The target was the acyl carrier protein of the Burkholderia cepacia complex: MQPVTDHEPADQTRTALEGQIITALAGILDCDAETLSPIGRFDELGLDSLTSFRFAARLEEQLGTAIDVEWLYDYPTPGDLAAFLCTQC

The starting antibody Fv, with heavy (HC) and light (LC) chains each numbered sequentially, was: VH: QVQLVQSGGGLVQPGGSLRVSCAASGFPFIFHTMDWVRQAPGKGFEWVGRSRGALKSLTTEYAASVRGRFTISRHTSEDLLYLELNTVKTEDTAVYFCARAAVSGTGGYRERNYLDIWGQGTMVTVSS VL: DIQMTQSPSSVSASVGDRVIITCRASQGINDELAWYQQKPGRAPRLLIYDADRLESGVPSRFSGRGSGTEFTLTINSLQPEDFATYYCQQVYSLPVTFGGGTKVEIK

In silico complex, binder last:
Amino acid sequence: MQPVTDHEPADQTRTALEGQIITALAGILDCDAETLSPIGRFDELGLDSLTSFRFAARLEEQLGTAIDVEWLYDYPTPGDLAAFLCTQC
Amino acid sequence: QVQLVQSGGGLVQPGGSLRVSCAASGFPFIFHTMDWVRQAPGKGFEWVGRSRGALKSLTTEYAASVRGRFTISRHTSEDLLYLELNTVKTEDTAVYFCARAAVSGTGGYRERNYLDIWGQGTMVTVSS
Amino acid sequence: DIQMTQSPSSVSASVGDRVIITCRASQGINDELAWYQQKPGRAPRLLIYDADRLESGVPSRFSGRGSGTEFTLTINSLQPEDFATYYCQQVYSLPVTFGGGTKVEIK
């Protein structure tokens, strides 16, 4: 019997999403992703308006969906942003 | 490296069933919208269907010509996209392509999807 | 459904020529149009998106114009590797639909 399409539990999707956000953030900050935390605030890591646009663009590419840069201020940690994106389904 | 590698296909009789597979690598597959598009021999393209990414709840859409007969599904942990062709007809004979439907980065709320990465194509021949 | 009409169906041209391909939509689609190149036995390649934006890695001799219902793909200074069939695609609404193609042949 062939495997059927799995559906990913919401918890696994949120965790995978946090990972993608952290990976993009590490790329923008030019640091190791392992040094970043889901509770670390974007503004405390030094994102300015230019790097915030670059981060949103990188996330848009990685996630295949439109990302509003304003969300980085409304949901200012990888964990907050992941939770928000999961509710936009 | 971003790529889509297809497998499956071949000869099937009218009324039969067949599965075409598409293996993704080099990008976070679960979050990306994926399309199936077909090209009959010597003809242009017909969109077959769409599987949206996980942030769109993995919803699917189908062209009217295949709705109810074809099924798009994913094995998300293995980065596989499937097209199951059921109750096939001779007019389903075509090369079937999977493609990544990338979002334009214009910053609007309107979703625009362009096929930026294509698989190599898989021939499906429906014949008695 | 939105019908896409391409013209001409084929073009014979020489290396160095300018080639212009036209695509018409049966209703307004804003700038939500793509152009693809397909060589025989190959998958298509995205050239232009959002009517006039060049995809990464595509030579600058390719350009797109248009909005609403009328669109053009221009190949400035045709090269031997441009011998292919070109397709437009609207992405304004599902089902996304393609033009019938324009075959560019070297004289």

Every structure and outcome here came from a model's prediction, not from an experiment.

The first design carried HC I30L/F31Y, and its predicted verdict was impaired binding. In CDR-H1, I30 had rested against target E8, and F31 against target A16, L17, Q20 and L63. Tyrosine's hydroxyl may have suited that largely nonpolar patch poorly, but the variant had no reliable pose to confirm this. The starting design remained the parent sequence.

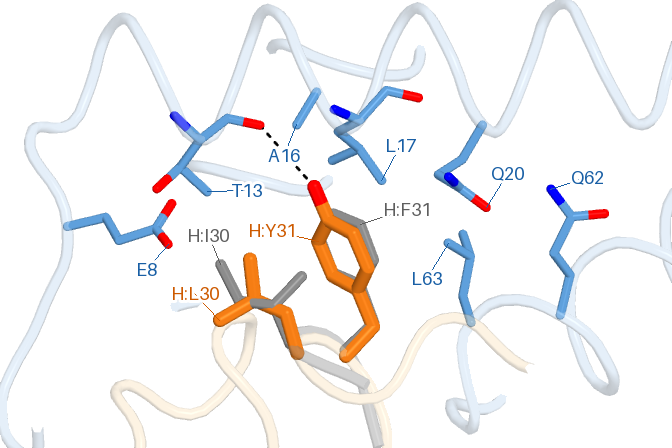
HC I30L/F31Y near target E8, A16, L17, Q20 and L63, with old side chains gray, new ones orange and target residues blue. Here and below, any dashes link polar atoms that lie close in one sampled model; the text goes by what most predictions agree on, which may be fewer bonds.

With HC I30E/T106I, the antibody was expected to bind less strongly. I30 had contacted target E8, while T106 in CDR-H3 had only grazed target E60. The changes added a charge and removed a hydroxyl, but without a dependable pose neither could be blamed. Both were discarded.

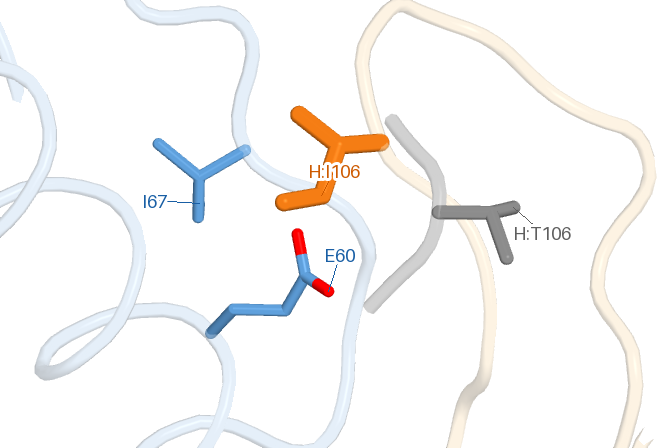
HC T106I, overlaid on the parent's pose, near target E60 and I67.

As a result of HC P28H/I30Y, predicted affinity was lost. P28 in CDR-H1 had lain against target Q20, and I30 against target E8. The larger aromatic rings may have been hard to accommodate, although their placement was uncertain. The parent sequence stayed.

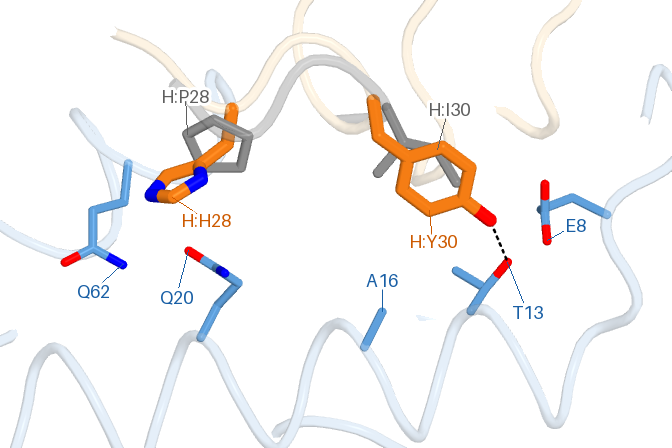
HC P28H/I30Y near target E8, Q20 and Q62.

For HC H32R/G107P, the computed call was that binding went up. H32 in CDR-H1 had hydrogen-bonded to the backbone of target E61 and Q62 and touched G64. Arginine kept the E61 bond and G64 contact, lost the Q62 bond and reached L63. Its positive charge plausibly suited this acidic helix end.

In CDR-H3, G107 had made no lasting contact, whereas proline settled against target A66, I67, D68 and W71. Its ring offered nonpolar surface and may have stiffened the loop. Either change could have driven the gain, and both entered the parent sequence.

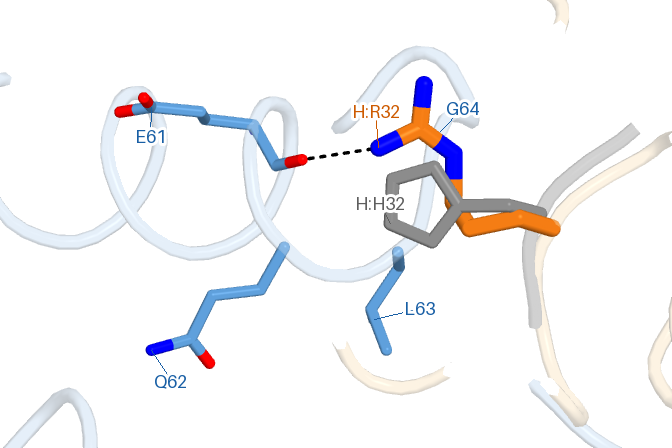
HC H32R near target E61, Q62, L63 and G64.

The HC F31R/R32Y variant was modelled to engage the target far less strongly than the parent sequence did. It put a charge where F31 had covered target L17 and L63, and removed the arginine that bonded to the target E61 backbone. Either could have been costly, but no trustworthy pose emerged, and the pair was dropped.

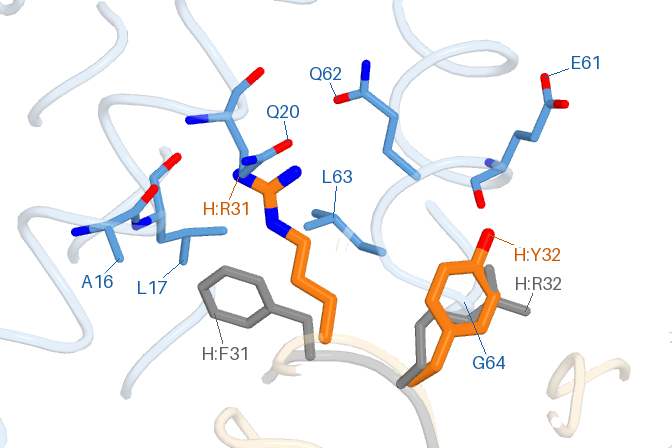
HC F31R/R32Y, overlaid on the parent's pose, near target L17, Q20, E61 and L63.

HC P28T/S57G was predicted to be about as good a binder as the parent sequence. P28 had touched target Q20 and Q62; threonine kept the Q20 contact and added a hydrogen bond there. In CDR-H2, glycine gave up S57's marginal contact with target C89. Elsewhere, HC K56 gained a hydrogen bond to target T65, and HC V103 reached target A66. These contacts brought no clear advantage, so the parent sequence stayed.

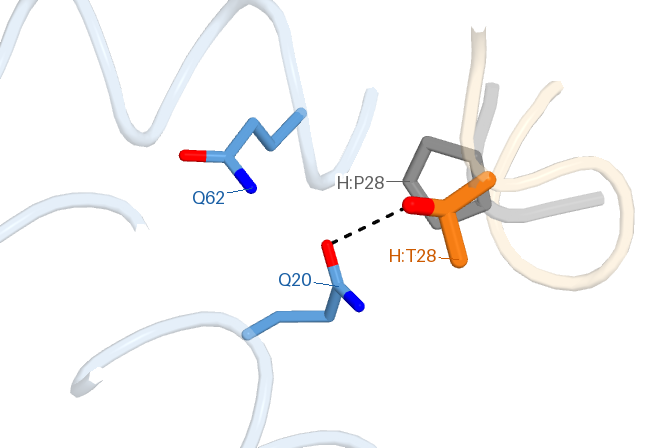
HC P28T near target Q20 and Q62.

The predicted verdict on HC P28D/L58A was severely impaired binding. Aspartate replaced the proline beside target Q20 and Q62, and alanine shortened a CDR-H2 leucine that had only brushed target D6. A new negative charge may have been unwelcome near the acidic target, or L58 may have supported its own loop. No reliable pose distinguished these ideas, and neither change was kept.

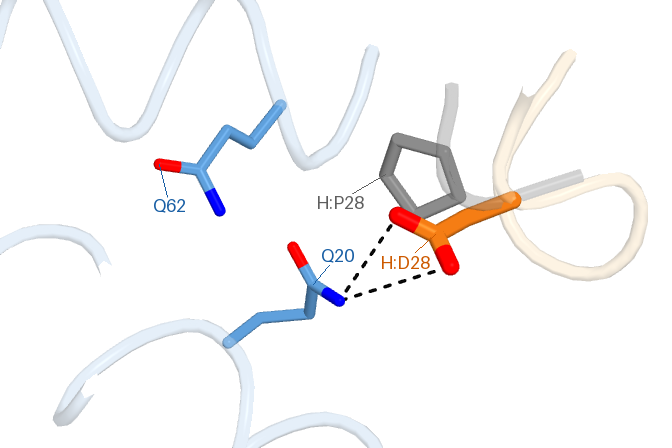
HC P28D near target Q20 and Q62.

With HC P28L/A54R, the antibody was expected to bind much less strongly. Leucine removed the ring that had met target Q20 and Q62, while arginine put a long, charged side chain where A54 in CDR-H2 had just reached target T13. The pose was too uncertain to reveal the cause, and the design was set aside.

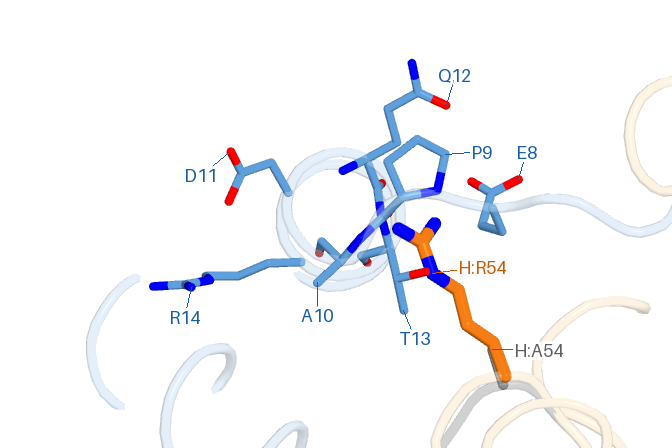
HC A54R, overlaid on the parent's pose, near target E8 through R14.

Following HC L55N/P107Y, predicted affinity fell sharply. L55 in CDR-H2 had leaned on target L85, a nonpolar contact for which asparagine was probably ill suited. Tyrosine replaced the compact proline that had fitted against target A66, I67, D68 and W71. The variant could not be placed confidently, and both changes were rejected.

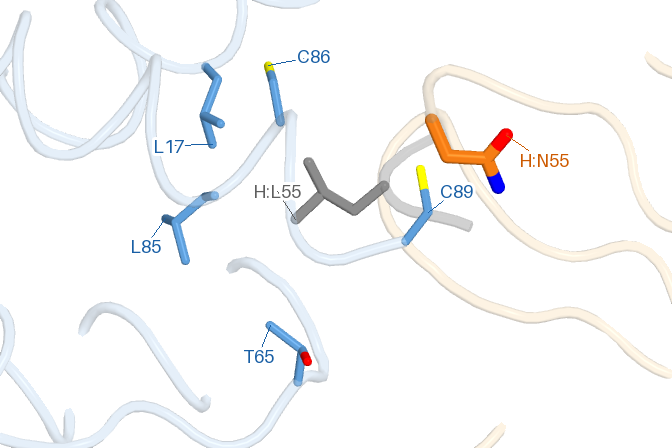
HC L55N, overlaid on the parent's pose, near target L17, T65 and L85.

For HC F31I/R32D, the computed call was that binding went far down. Isoleucine stayed hydrophobic but lacked the broad ring F31 had laid across target A16, L17, Q20 and L63. Aspartate reversed the charge beside target E61, where R32 had bonded. Poorer packing and repulsion were both plausible, though no dependable pose supported either. The parent sequence was retained.

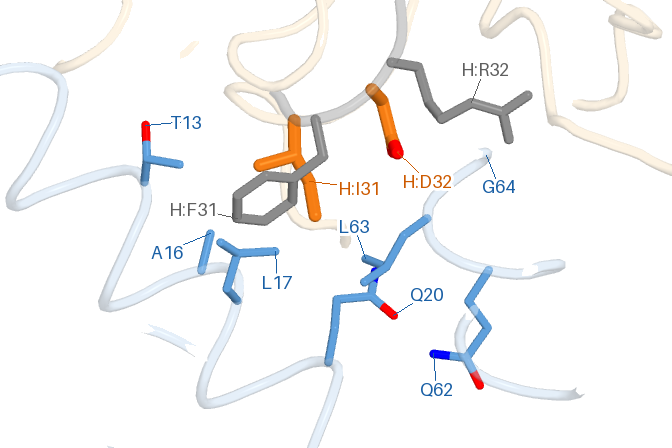
HC F31I/R32D near target L17, Q20, Q62, L63 and G64.

The HC L58E/E111R variant was modelled to engage the target far more weakly than the parent sequence did. L58 had scarcely met target D6, but E111 in CDR-H3 had hydrogen-bonded to target T65 and the A66 backbone. Arginine's side chain donates hydrogen bonds where glutamate's accepts them, so it may have broken that arrangement. With the pose unresolved, L58E could also have been responsible. Neither was carried forward.

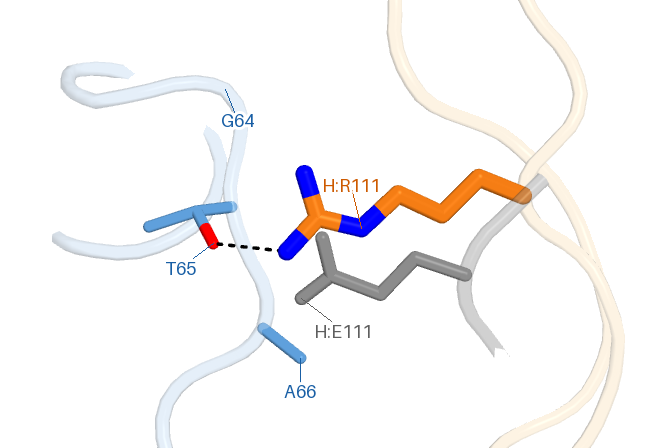
HC E111R near target G64, T65 and A66.

HC P28S/L58V was predicted to be a worse binder than the parent sequence and was dropped. Serine offered less surface than proline to target Q20 and Q62, while valine shortened the leucine near target D6. No reliable pose explained the loss. Every change at L58 had now accompanied a decline, though always alongside another change.

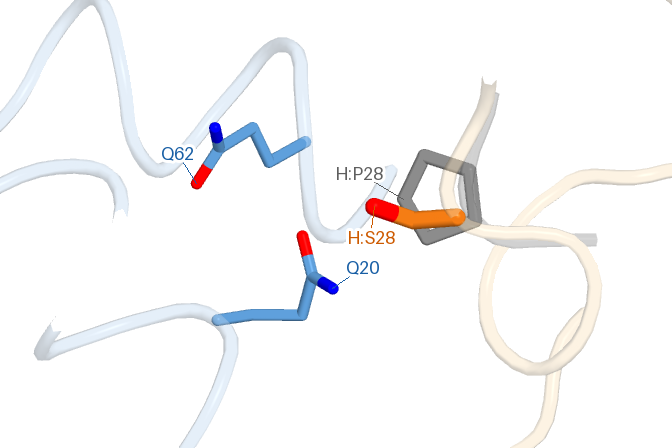
HC P28S near target Q20 and Q62.

The predicted verdict on HC F31Q/P107Y was greatly impaired binding. Glutamine put a polar amide where F31 had packed against target L17 and L63, and tyrosine again displaced the proline beside target I67 and W71. Both packing sites may have suffered, but the pose was uncertain. The parent sequence stayed.

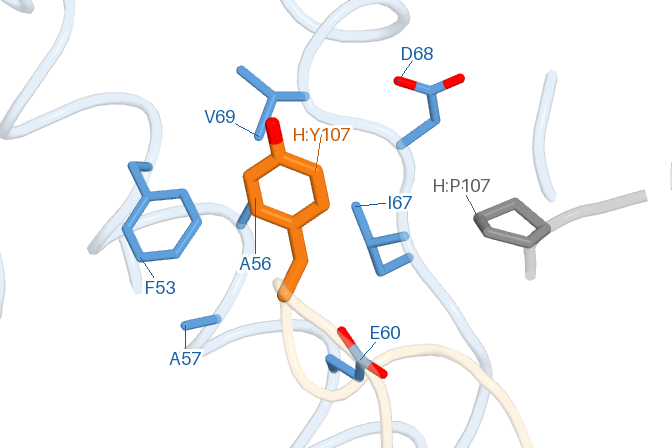
HC P107Y, overlaid on the parent's pose, near target F53, E60, I67 and D68.

With HC I30E/A54L, the antibody was expected to bind more strongly. Glutamate gave up I30's contact with target E8 and found no stable partner, while leucine, like A54, only skimmed target T13. These contacts did not explain the gain. Since I30E had also appeared in a weaker design, its partner change or background apparently mattered. Both changes joined the parent sequence.

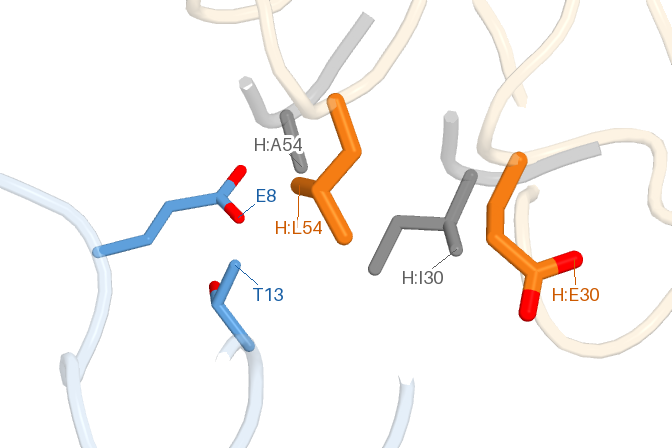
HC I30E/A54L near target E8 and T13.

When HC P28T/S57G was applied to this parent sequence, predicted affinity was gained. Threonine preserved proline's packing with target Q20 and Q62 and added a hydrogen bond to the Q62 backbone, which proline could not donate. Position 57 had no persistent contact before or after.

HC K56 again bonded to target T65, while HC E111 lost its bond to that residue and HC R32 left target G64. HC D116 also moved clear of target E61, perhaps easing repulsion. The same pair had been neutral earlier, so its value seemed to depend on I30E/A54L. It was carried forward.

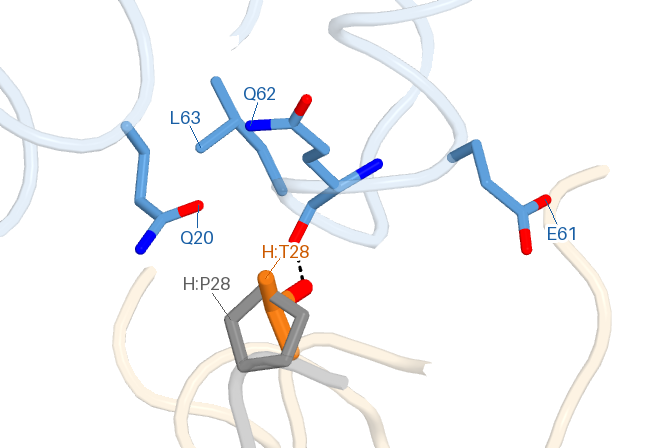
HC P28T near target Q20, E61, Q62 and L63.

For HC T33N/N113Y, the computed call was that binding went up. Position 33 in CDR-H1 made no sustained contact either way, and the new CDR-H3 tyrosine only brushed target G64, where asparagine had made no lasting contact. However, HC V103 and E111 now packed against target A66, and E111 regained its bond to target T65. The changes may have acted indirectly by reseating CDR-H3, and both were kept.

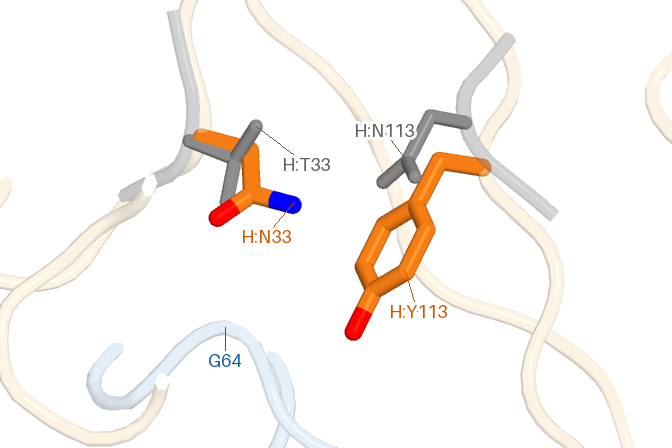
HC T33N/N113Y near target G64.

This was the best design overall, predicted to bind far better than the start and with a confidently modelled interface. It combined HC P28T/I30E/H32R/T33N/A54L/S57G/G107P/N113Y with an unchanged LC: VH: QVQLVQSGGGLVQPGGSLRVSCAASGFTFEFRNMDWVRQAPGKGFEWVGRSRGLLKGLTTEYAASVRGRFTISRHTSEDLLYLELNTVKTEDTAVYFCARAAVSGTPGYRERYYLDIWGQGTMVTVSS VL: DIQMTQSPSSVSASVGDRVIITCRASQGINDELAWYQQKPGRAPRLLIYDADRLESGVPSRFSGRGSGTEFTLTINSLQPEDFATYYCQQVYSLPVTFGGGTKVEIK

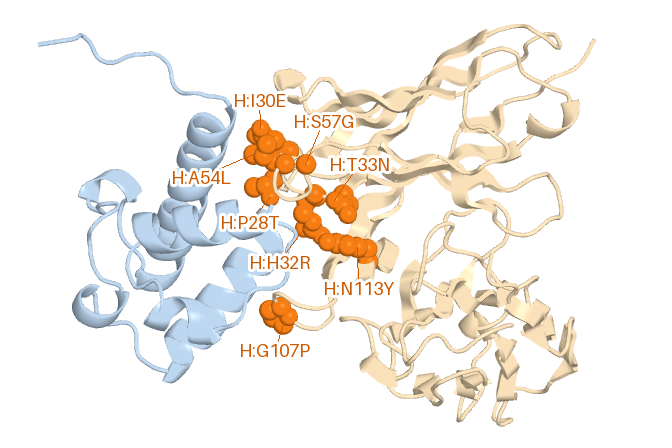
The final complex, with the target pale blue, the binder pale orange and side chains differing from the start as orange spheres.

For this target, the predictions favored an HC interface built on nonpolar packing and well-placed polar groups. Phenylalanine at HC 31 and leucine at HC 55 covered target L17 and L63, with leucine at HC 54 against target T13. Valine at HC 103 lay along target E60 and G64 to A66, and proline at HC 107 fitted against target A66 to D68 and W71.

Among polar groups, the models favored threonine at HC 28 for the target Q62 backbone, and arginines at HC 32 and 100 for salt bridges to target E61. Lysine at HC 56 and glutamate at HC 111 bonded to target T65, the latter also reaching the A66 backbone.

The predictions disfavored designs that replaced HC F31 or L58, made HC 55 polar, put tyrosine at HC 107, reversed the charge at HC 32 or 111, or gave HC 28 histidine, aspartate, leucine or serine. Because every change came paired with another, these remained cautions about combinations rather than proven effects of single residues.